Nanobody substitutions against PemK

The target is the bacterial growth inhibitor PemK: MTRFGMMLKRSDIVQIPFPFSDLTHQKRRPVLLLTAPDTFGDFLAAAVTSQAGHDDAILLQDDDIVEGRLPKASWIRATRLFSLNRDAVIVTLGNLKPEAFERIHGEICVRLGCKPCK

The starting nanobody, numbered sequentially along its chain: EVQLQASGGGFVQPGGSLRLSCAASGYTFGVLMVGWFRQAPGKEREFVSAINLVFDPETYYADSVKGRFTISRDNSKNTVYLQMNSLRAEDTATYYCAPIGIRSGSARVEFYDYWGQGTQVTVSS

The two are predicted to dock like this:
């Protein structure tokens, strides 16, 4: 309780639980926060993958990250968006630099068929 | 909440094939996968197959159906399919599709409680 709480914000990269092959175990998968959690703790996130070649993939370079690094080359899946609650977050891996986040956010907007917001 | 509706069941002879459909409606908050489950009379529900909705396409199968059943997704129709080939008498059951995800307030993946009406598959000569 008195320990330093995890303050989640847009541009954070975090791990969430995800089902494993027998559905009785789970593994951790990274996601990029597109919004800060709202008053109920819900936030919008984009999937992060280590597989190249997806049509909607936006390359995430090590220089795009403020602190830390991802263990593998990674891409943001611009059309794999979903909502989660802050209670699902296991750990924060790092966060994107402001300019990298704005670039990736803009690319997501283009792929979704909207104009980038300032 | 997401609502999933299974359809496509019927009567088939052993060795035959059926394709089940699972159509989604509503919002998909916290849903990571869609799973197929089945329940024969007098038995507990058992896992059949699942497909990843969020990350790279990954599919999962119970040992009893591997090589015979194929799960797939049509993103344009927001529908998941279960192609069942080489059907056997023991595949006779009511088949349900259900979301798999993370419930609010949990760090664990959980199965949702509401599975809707199932679709009957009967394999008989």
């Amino acid at each position: 309780m008195t320990r330093f709480g995890m303050m989640l914000k847009r541009s954070d990269i975090v791990q969430i639980p995800f089902p494993f092959s027998d559905l009785t175990h789970q593994k951790r998968r990274p996601v990029l926060l597109l919004t800060a959690p709202d008053t109920f703790g819900d936030f919008l996130a984009a999937a992060v993958t280590s597989q190249a070649g997806h049509d909607d993939a936006i390359l995430l370079q090590d220089d795009d990250i403020v602190e830390g690094r991802l263990p593998k080359a990674s891409w943001i899946r611009a059309t794999r968006l979903f909502s989660l609650n802050r209670d699902a977050v296991i750990v924060t891996l790092g966060n994107l630099k402001p300019e990298a986040f704005e670039r990736i956010h803009g690319e997501i907007c283009v792929r979704l068929g909207c104009k980038p917001c300032k | 909440e997401v609502q999933l509706q299974a359809s496509g069941g019927g009567f088939v002879q052993p060795g035959g094939s059926l394709r089940l459909s699972c159509a989604a409606s509503g919002y998909t908050f916290g849903v990571l996968m869609v799973g197929w489950f089945r329940q024969a009379p007098g038995k507990e529900r058992e896992f059949v197959s699942a497909i990843n909705l969020v990350f790279d396409p990954e599919t999962y199968y119970a040992d009893s159906v591997k090589g015979r059943f194929t799960i797939s997704r049509d993103n344009s129709k927001n529908t998941v399919y279960l192609q069942m080939n080489s059907l056997r008498a023991e595949d006779t059951a009511t088949y349900y599709c259900a979301p798999i995800g993370i419930r609010s307030g949990s760090a664990r993946v959980e199965f949702y409680d509401y599975w809707g009406q199932g679709t009957q598959v009967t394999v008989s000569s």

All structures and effects on binding described here are computational predictions, not measurements.

Round 1. In silico, the P57D variant's affinity improves over the starting design. The starting nanobody has no reliably placed complex, whereas the variant docks with D57, in CDR2, forming a salt bridge to target R80. Replacing a rigid proline with an acid probably helps by supplying that charge pair, and may also free the loop backbone. P57D becomes the parent sequence.

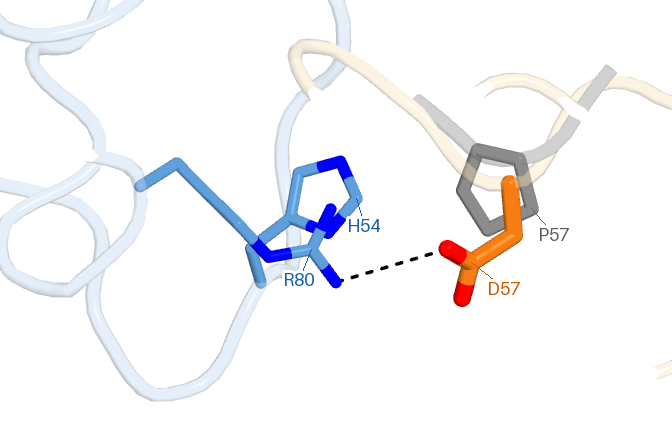
P57D near target H54 and R80, with the old side chain gray, the new one orange and target residues blue. Throughout, dashed lines are the polar contacts of just the one model drawn; the description keeps to bonds found in a majority of the models.

Round 2. F55L+F111G leaves the predicted hold on the target far looser than the parent's. F55 in CDR2 normally nestles against target F18, R29, V31, A47 and V48, while F111 in CDR3 rests on target L23. With both rings gone, no dependable pose emerges. The damage cannot be assigned to either substitution alone, and both are dropped.

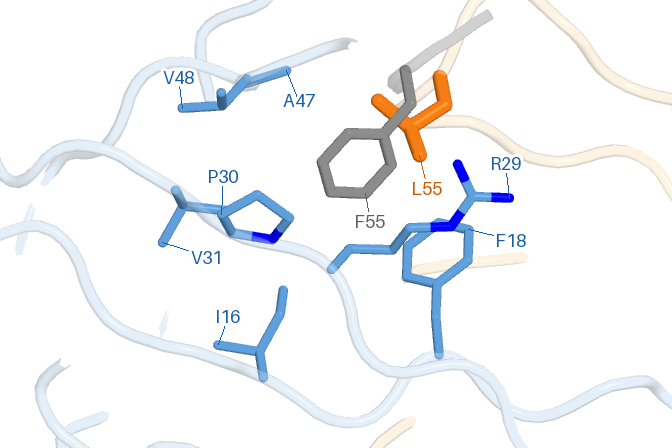
F55L among target F18, R29, V31, A47 and V48.

Round 3. With V54I, the modelled association seems to hold. Valine and isoleucine at this CDR2 position both lie against target F82, so the extra methyl group apparently adds little to an existing hydrophobic contact. The parent keeps V54.

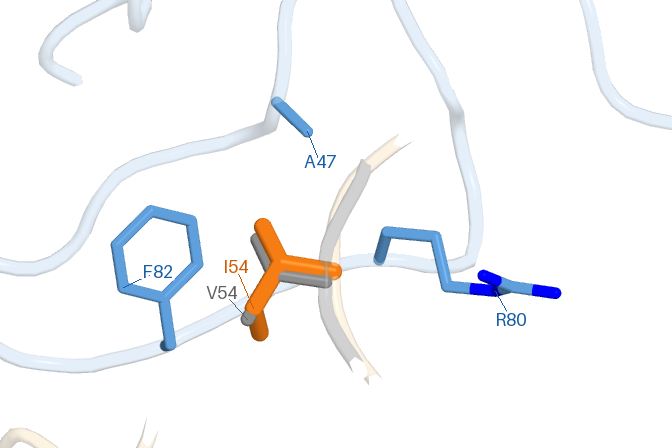
V54I beside target A47, R80 and F82.

Round 4. F55P is a probable wash for predicted binding. Proline gives up target F18, V31 and A47 but retains R29, V48 and the backbone hydrogen bond to R77, adding contact with T49 and a backbone bond to R80. Elsewhere, binder V54 reaches target A47, binder M33 leaves target F18, and binder D56 loses its salt bridge to target R29. Gains and losses appear to cancel, and F55 stays.

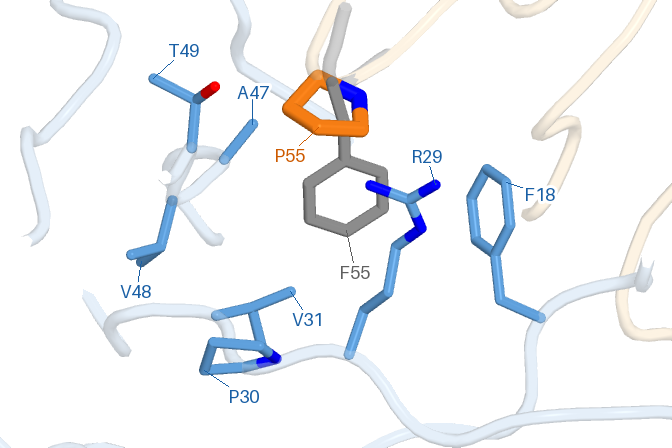
F55P among target F18, R29, V48 and T49.

Round 5. Computed ranking places F29N level with the parent sequence. In CDR1, F29 lies across target D42, S83, L84 and N85. Asparagine covers only S83 but hydrogen-bonds to both D42 and S83, suggesting that this largely polar patch accepts hydrogen bonds in exchange for aromatic packing. F29 is retained.

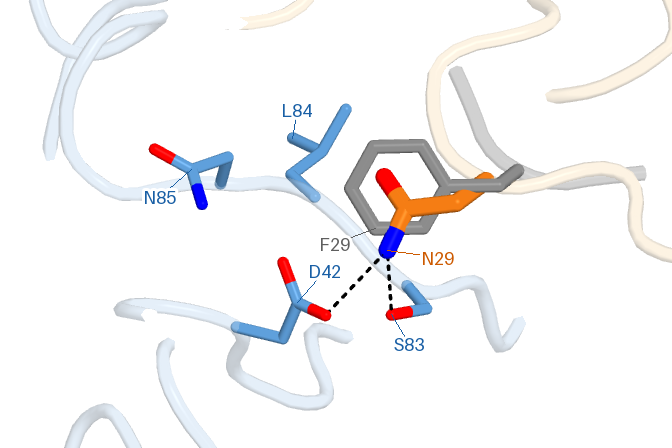
F29N facing target D42, S83, L84 and N85.

Round 6. The V109T variant's predicted affinity is on par with the parent's. V109 in CDR3 contacts target P17, F18, P19 and Q26, with a backbone hydrogen bond to Q26, while the more polar threonine makes no lasting contact. Binder F29 also leaves target D42, L84 and N85. New contacts may compensate: binder F47 meets target D22, binder I100 meets target L23, and binder E58 pairs with target K27. V109T is not adopted.

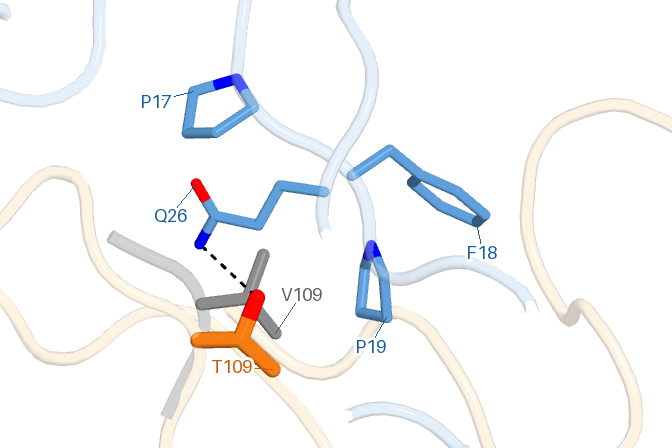
V109T beside target P17, F18, P19 and Q26.

Round 7. L53E+I100T greatly loosens the modelled grip on PemK. L53 in CDR2 only grazes target R80, and I100 in CDR3 only brushes target P19 and L23, yet the variant cannot be docked with confidence. Such light contacts do not explain the result; one or both hydrophobic side chains may instead support the nanobody's own loops. The parent is unchanged.

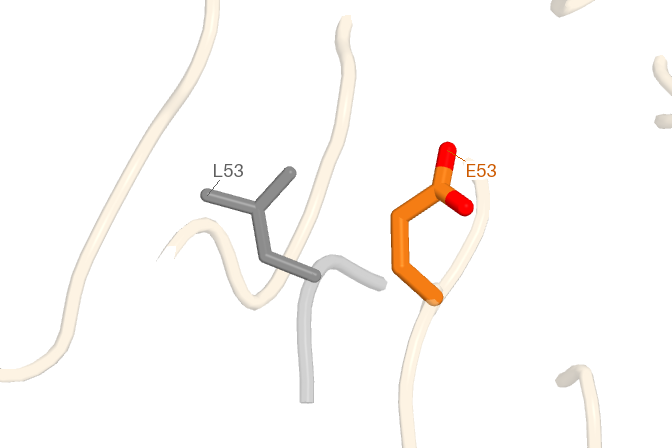
L53E, with no target residue close enough to be drawn.

Round 8. With D56H, the predicted association seems to deteriorate. D56 in CDR2 forms a salt bridge with target R29 and hydrogen bonds with T49 and H54. Histidine keeps those hydrogen bonds and adds one to Q51, but loses the salt bridge. Binder F55 also slips off target V48, while binder I100 gains target L23. The missing negative charge is a plausible cause, although round 4 tolerates losing the same bridge amid other changes. D56 stays.

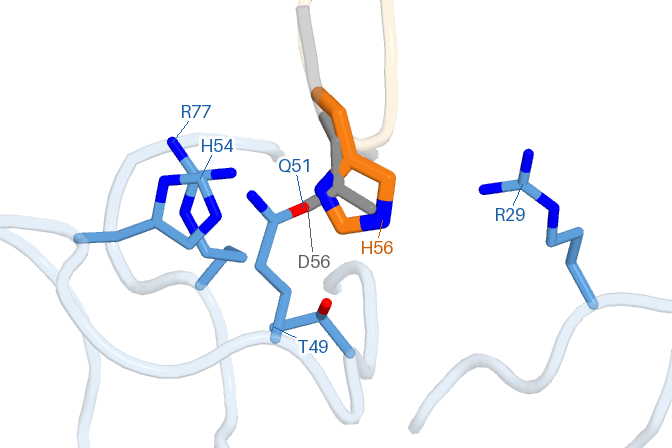
D56H near target R29, T49, Q51 and H54.

Round 9. V109I probably makes no difference to computed binding. Isoleucine touches only target P19, giving up valine's contacts with P17, F18 and Q26. Together with round 6, this suggests that valine's broad footprint contributes less than it appears to. The parent keeps V109.

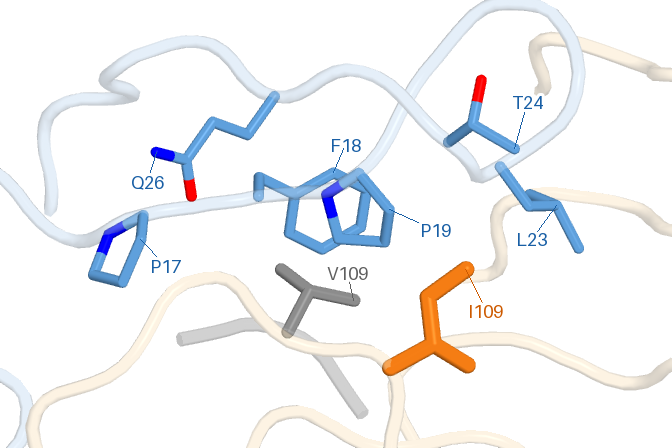
V109I near target P17, F18, P19 and Q26.

Round 10. Modelling places F55H+V109F far below the parent sequence. No credible complex remains to replace the contacts that F55 and V109 make on and around target F18. Histidine brings polarity into a mostly hydrophobic site, and phenylalanine may be too bulky at position 109, but these possibilities are not separated. Both substitutions are discarded.

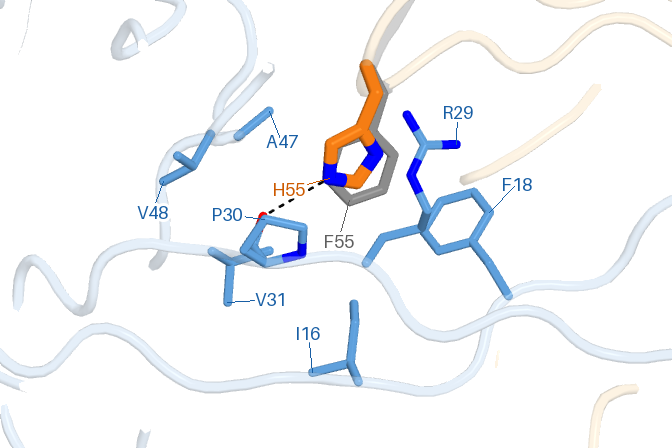
F55H among target I16, F18, R29, V31, A47 and V48.

Round 11. In silico, the M33I variant's affinity declines relative to the parent. M33 in CDR1 spans target F18, P19 and L23, whereas the shorter, branched isoleucine misses L23. Binder A107 gains target P17, but binder F29 loses target D42, S83 and L84. Methionine's flexibility may help seat the whole loop, and it is retained.

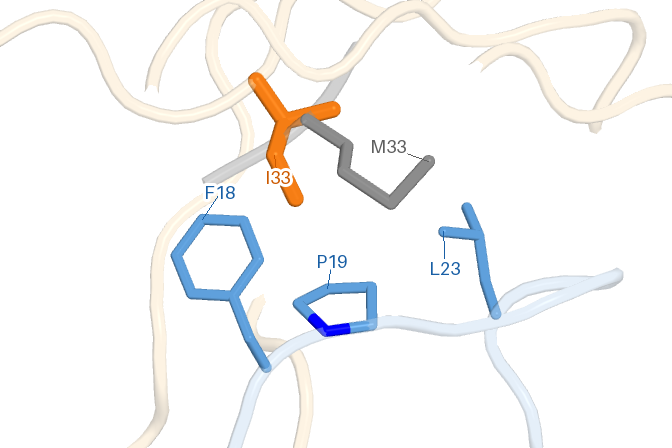
M33I beside target F18, P19 and L23.

Round 12. E58H+S106W leaves the expected hold on the target much looser. In the parent, E58 in CDR2 forms a salt bridge with target R29, and S106 in CDR3 just skims target D87 and A88. The variant has no trustworthy pose. Lost charge, added bulk or both could be responsible, and neither substitution is kept.

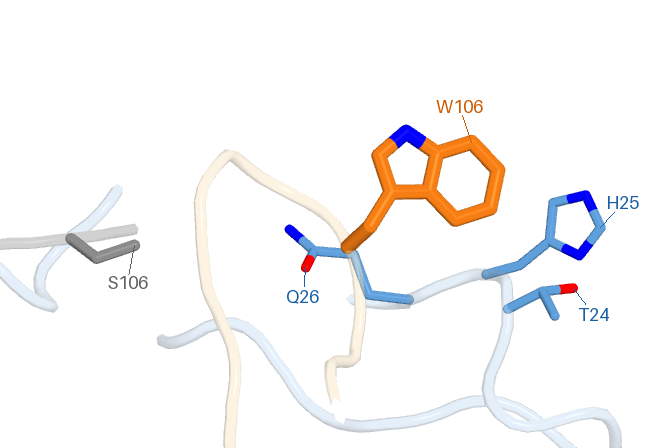
S106W laid onto the parent's pose, near target T24, H25 and Q26.

Round 13. With N52D, the modelled association seems to improve. Both side chains at this CDR2 position sit against target F18, and binder E58 actually loses its salt bridge to target R29, so the contacts do not account for the gain. A negative charge of unchanged size may suit the nearby basic R29. N52D joins P57D in the parent sequence.

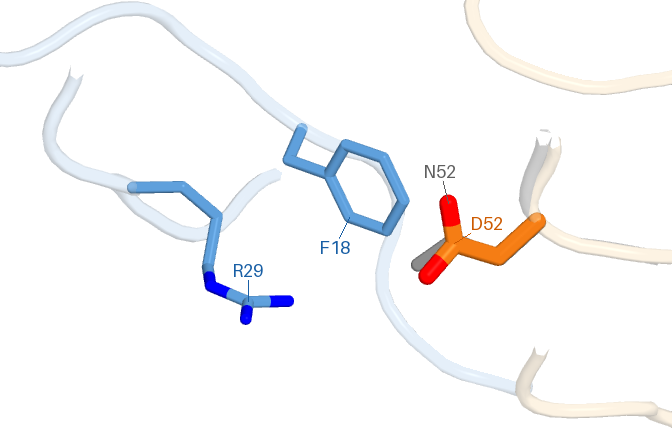
N52D near target F18 and R29.

Round 14. D56E is a likely draw in predicted affinity. Glutamate preserves the salt bridge to target R29, the hydrogen bond to T49 and contact with Q51, but lets go of H54. Set beside D56H, this suggests that charge matters more here than exact length. The parent keeps D56.

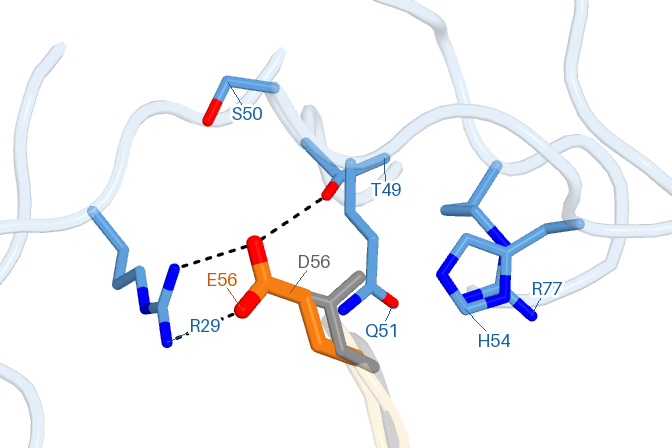
D56E near target R29, T49, Q51 and H54.

Round 15. Computed ranking puts I102L+S104R above the parent sequence. In CDR3, L102 keeps isoleucine's contacts with target P17 and A88 and adds I16, which binder F55 relinquishes. S104 has no persistent partner, whereas R104 extends to target D42 and N85 and forms a salt bridge with D42. Better hydrophobic fit and the new charge pair could each contribute. Both substitutions are carried forward.

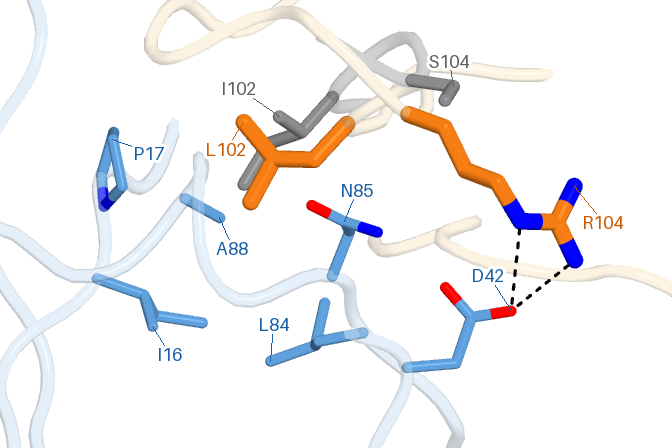
I102L+S104R near target I16, P17, D42, N85 and A88.

Round 16. The F29G+E58N variant's predicted affinity falls below the parent's. Glycine reduces F29's coverage of target D42, S83, L84 and N85 to a faint touch on S83. Position 58 trades a marginal contact with target K27 for one with Q51. Glycine offers neither phenylalanine's packing nor the side-chain hydrogen bonds of F29N, which may explain the decline, though E58N also removes a charge. Both are dropped.

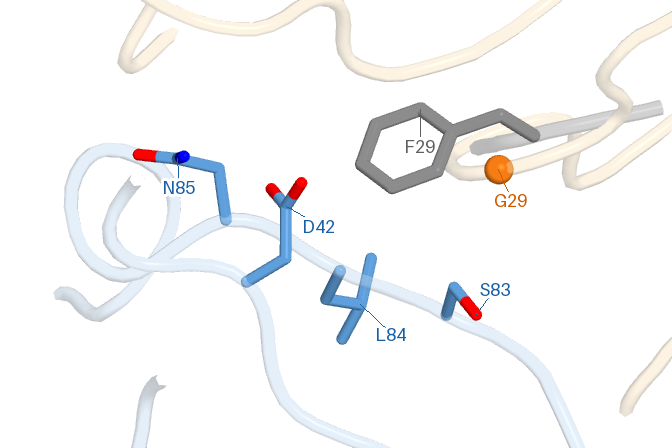
F29G facing target D42, S83, L84 and N85.

Round 17. D52E loosens the computed hold on the target. Glutamate still meets target F18, but binder M33 loses its contact with that ring. Since the charge is unchanged, the extra methylene probably disturbs close packing around F18. D52 remains.

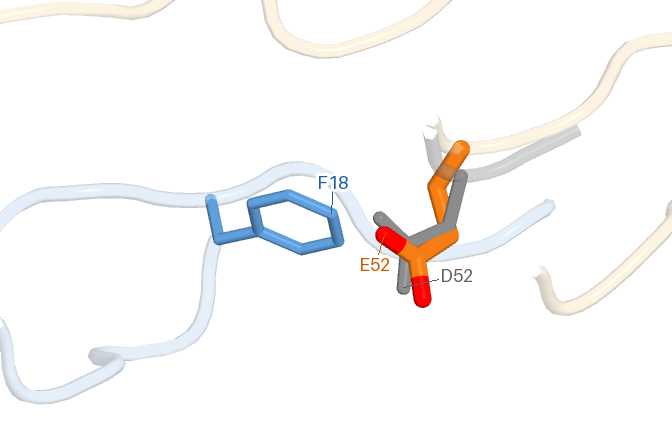
D52E beside target F18.

Round 18. With F111S, the predicted association seems to hold. Serine abandons target L23, and binder V109 loses target F18, while framework residues F47 and Y60 gain target D22 and F20, respectively. The ring at position 111 appears dispensable when the interface can shift this way. The parent keeps F111.

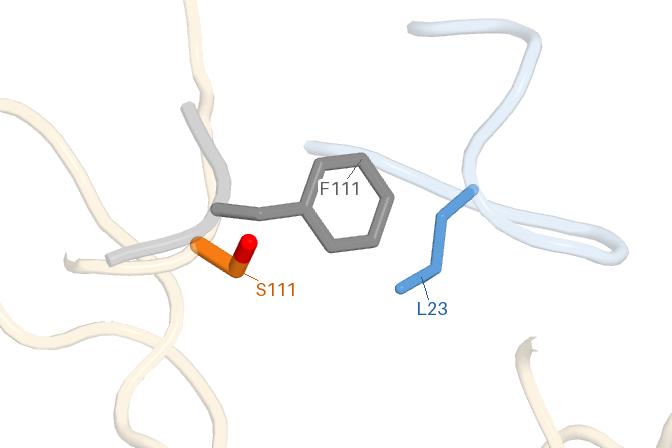
F111S near target L23.

The best design is the round 15 sequence, carrying N52D+P57D+I102L+S104R. It is predicted to bind far better than the start, with a moderately confident interface.

Final sequence: EVQLQASGGGFVQPGGSLRLSCAASGYTFGVLMVGWFRQAPGKEREFVSAIDLVFDDETYYADSVKGRFTISRDNSKNTVYLQMNSLRAEDTATYYCAPIGLRRGSARVEFYDYWGQGTQVTVSS

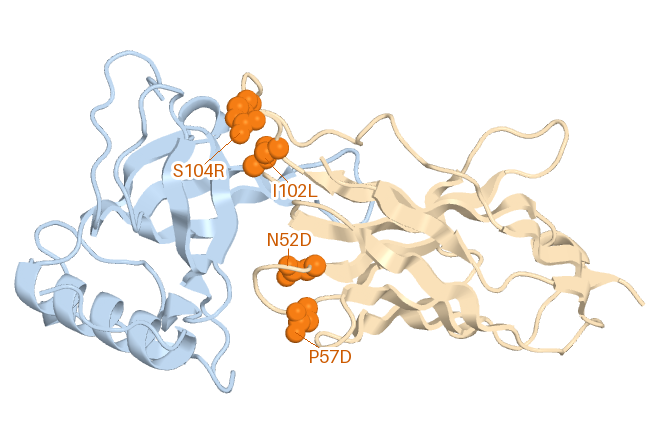
The final complex, with the target pale blue, the binder pale orange and side chains that differ from the start as orange spheres.

The predictions favor a binder that covers PemK's hydrophobic surface and pairs with the charges around it. Target F18 is central, contacted by binder L32, M33, D52, F55 and V109. Position 33 prefers flexible methionine to isoleucine, and position 52 prefers a short acid. CDR2 also supplies D57 for target R80 and either acid at position 56 for target R29. Valine or isoleucine at 54 suits target F82, and phenylalanine or proline serves at 55. In CDR3, the favored pair is L102 against target I16, P17 and A88 with R104 against target D42. Binder position 29 accepts an aromatic ring or a hydrogen-bonding amide, while 109 and 111 tolerate the single substitutions tried.

The models disfavor histidine at 56, glutamate at 52, isoleucine at 33 and F29G+E58N. The largest predicted losses come from F55L+F111G, L53E+I100T, F55H+V109F and E58H+S106W, which are best avoided as combinations, since no single member is shown to be responsible.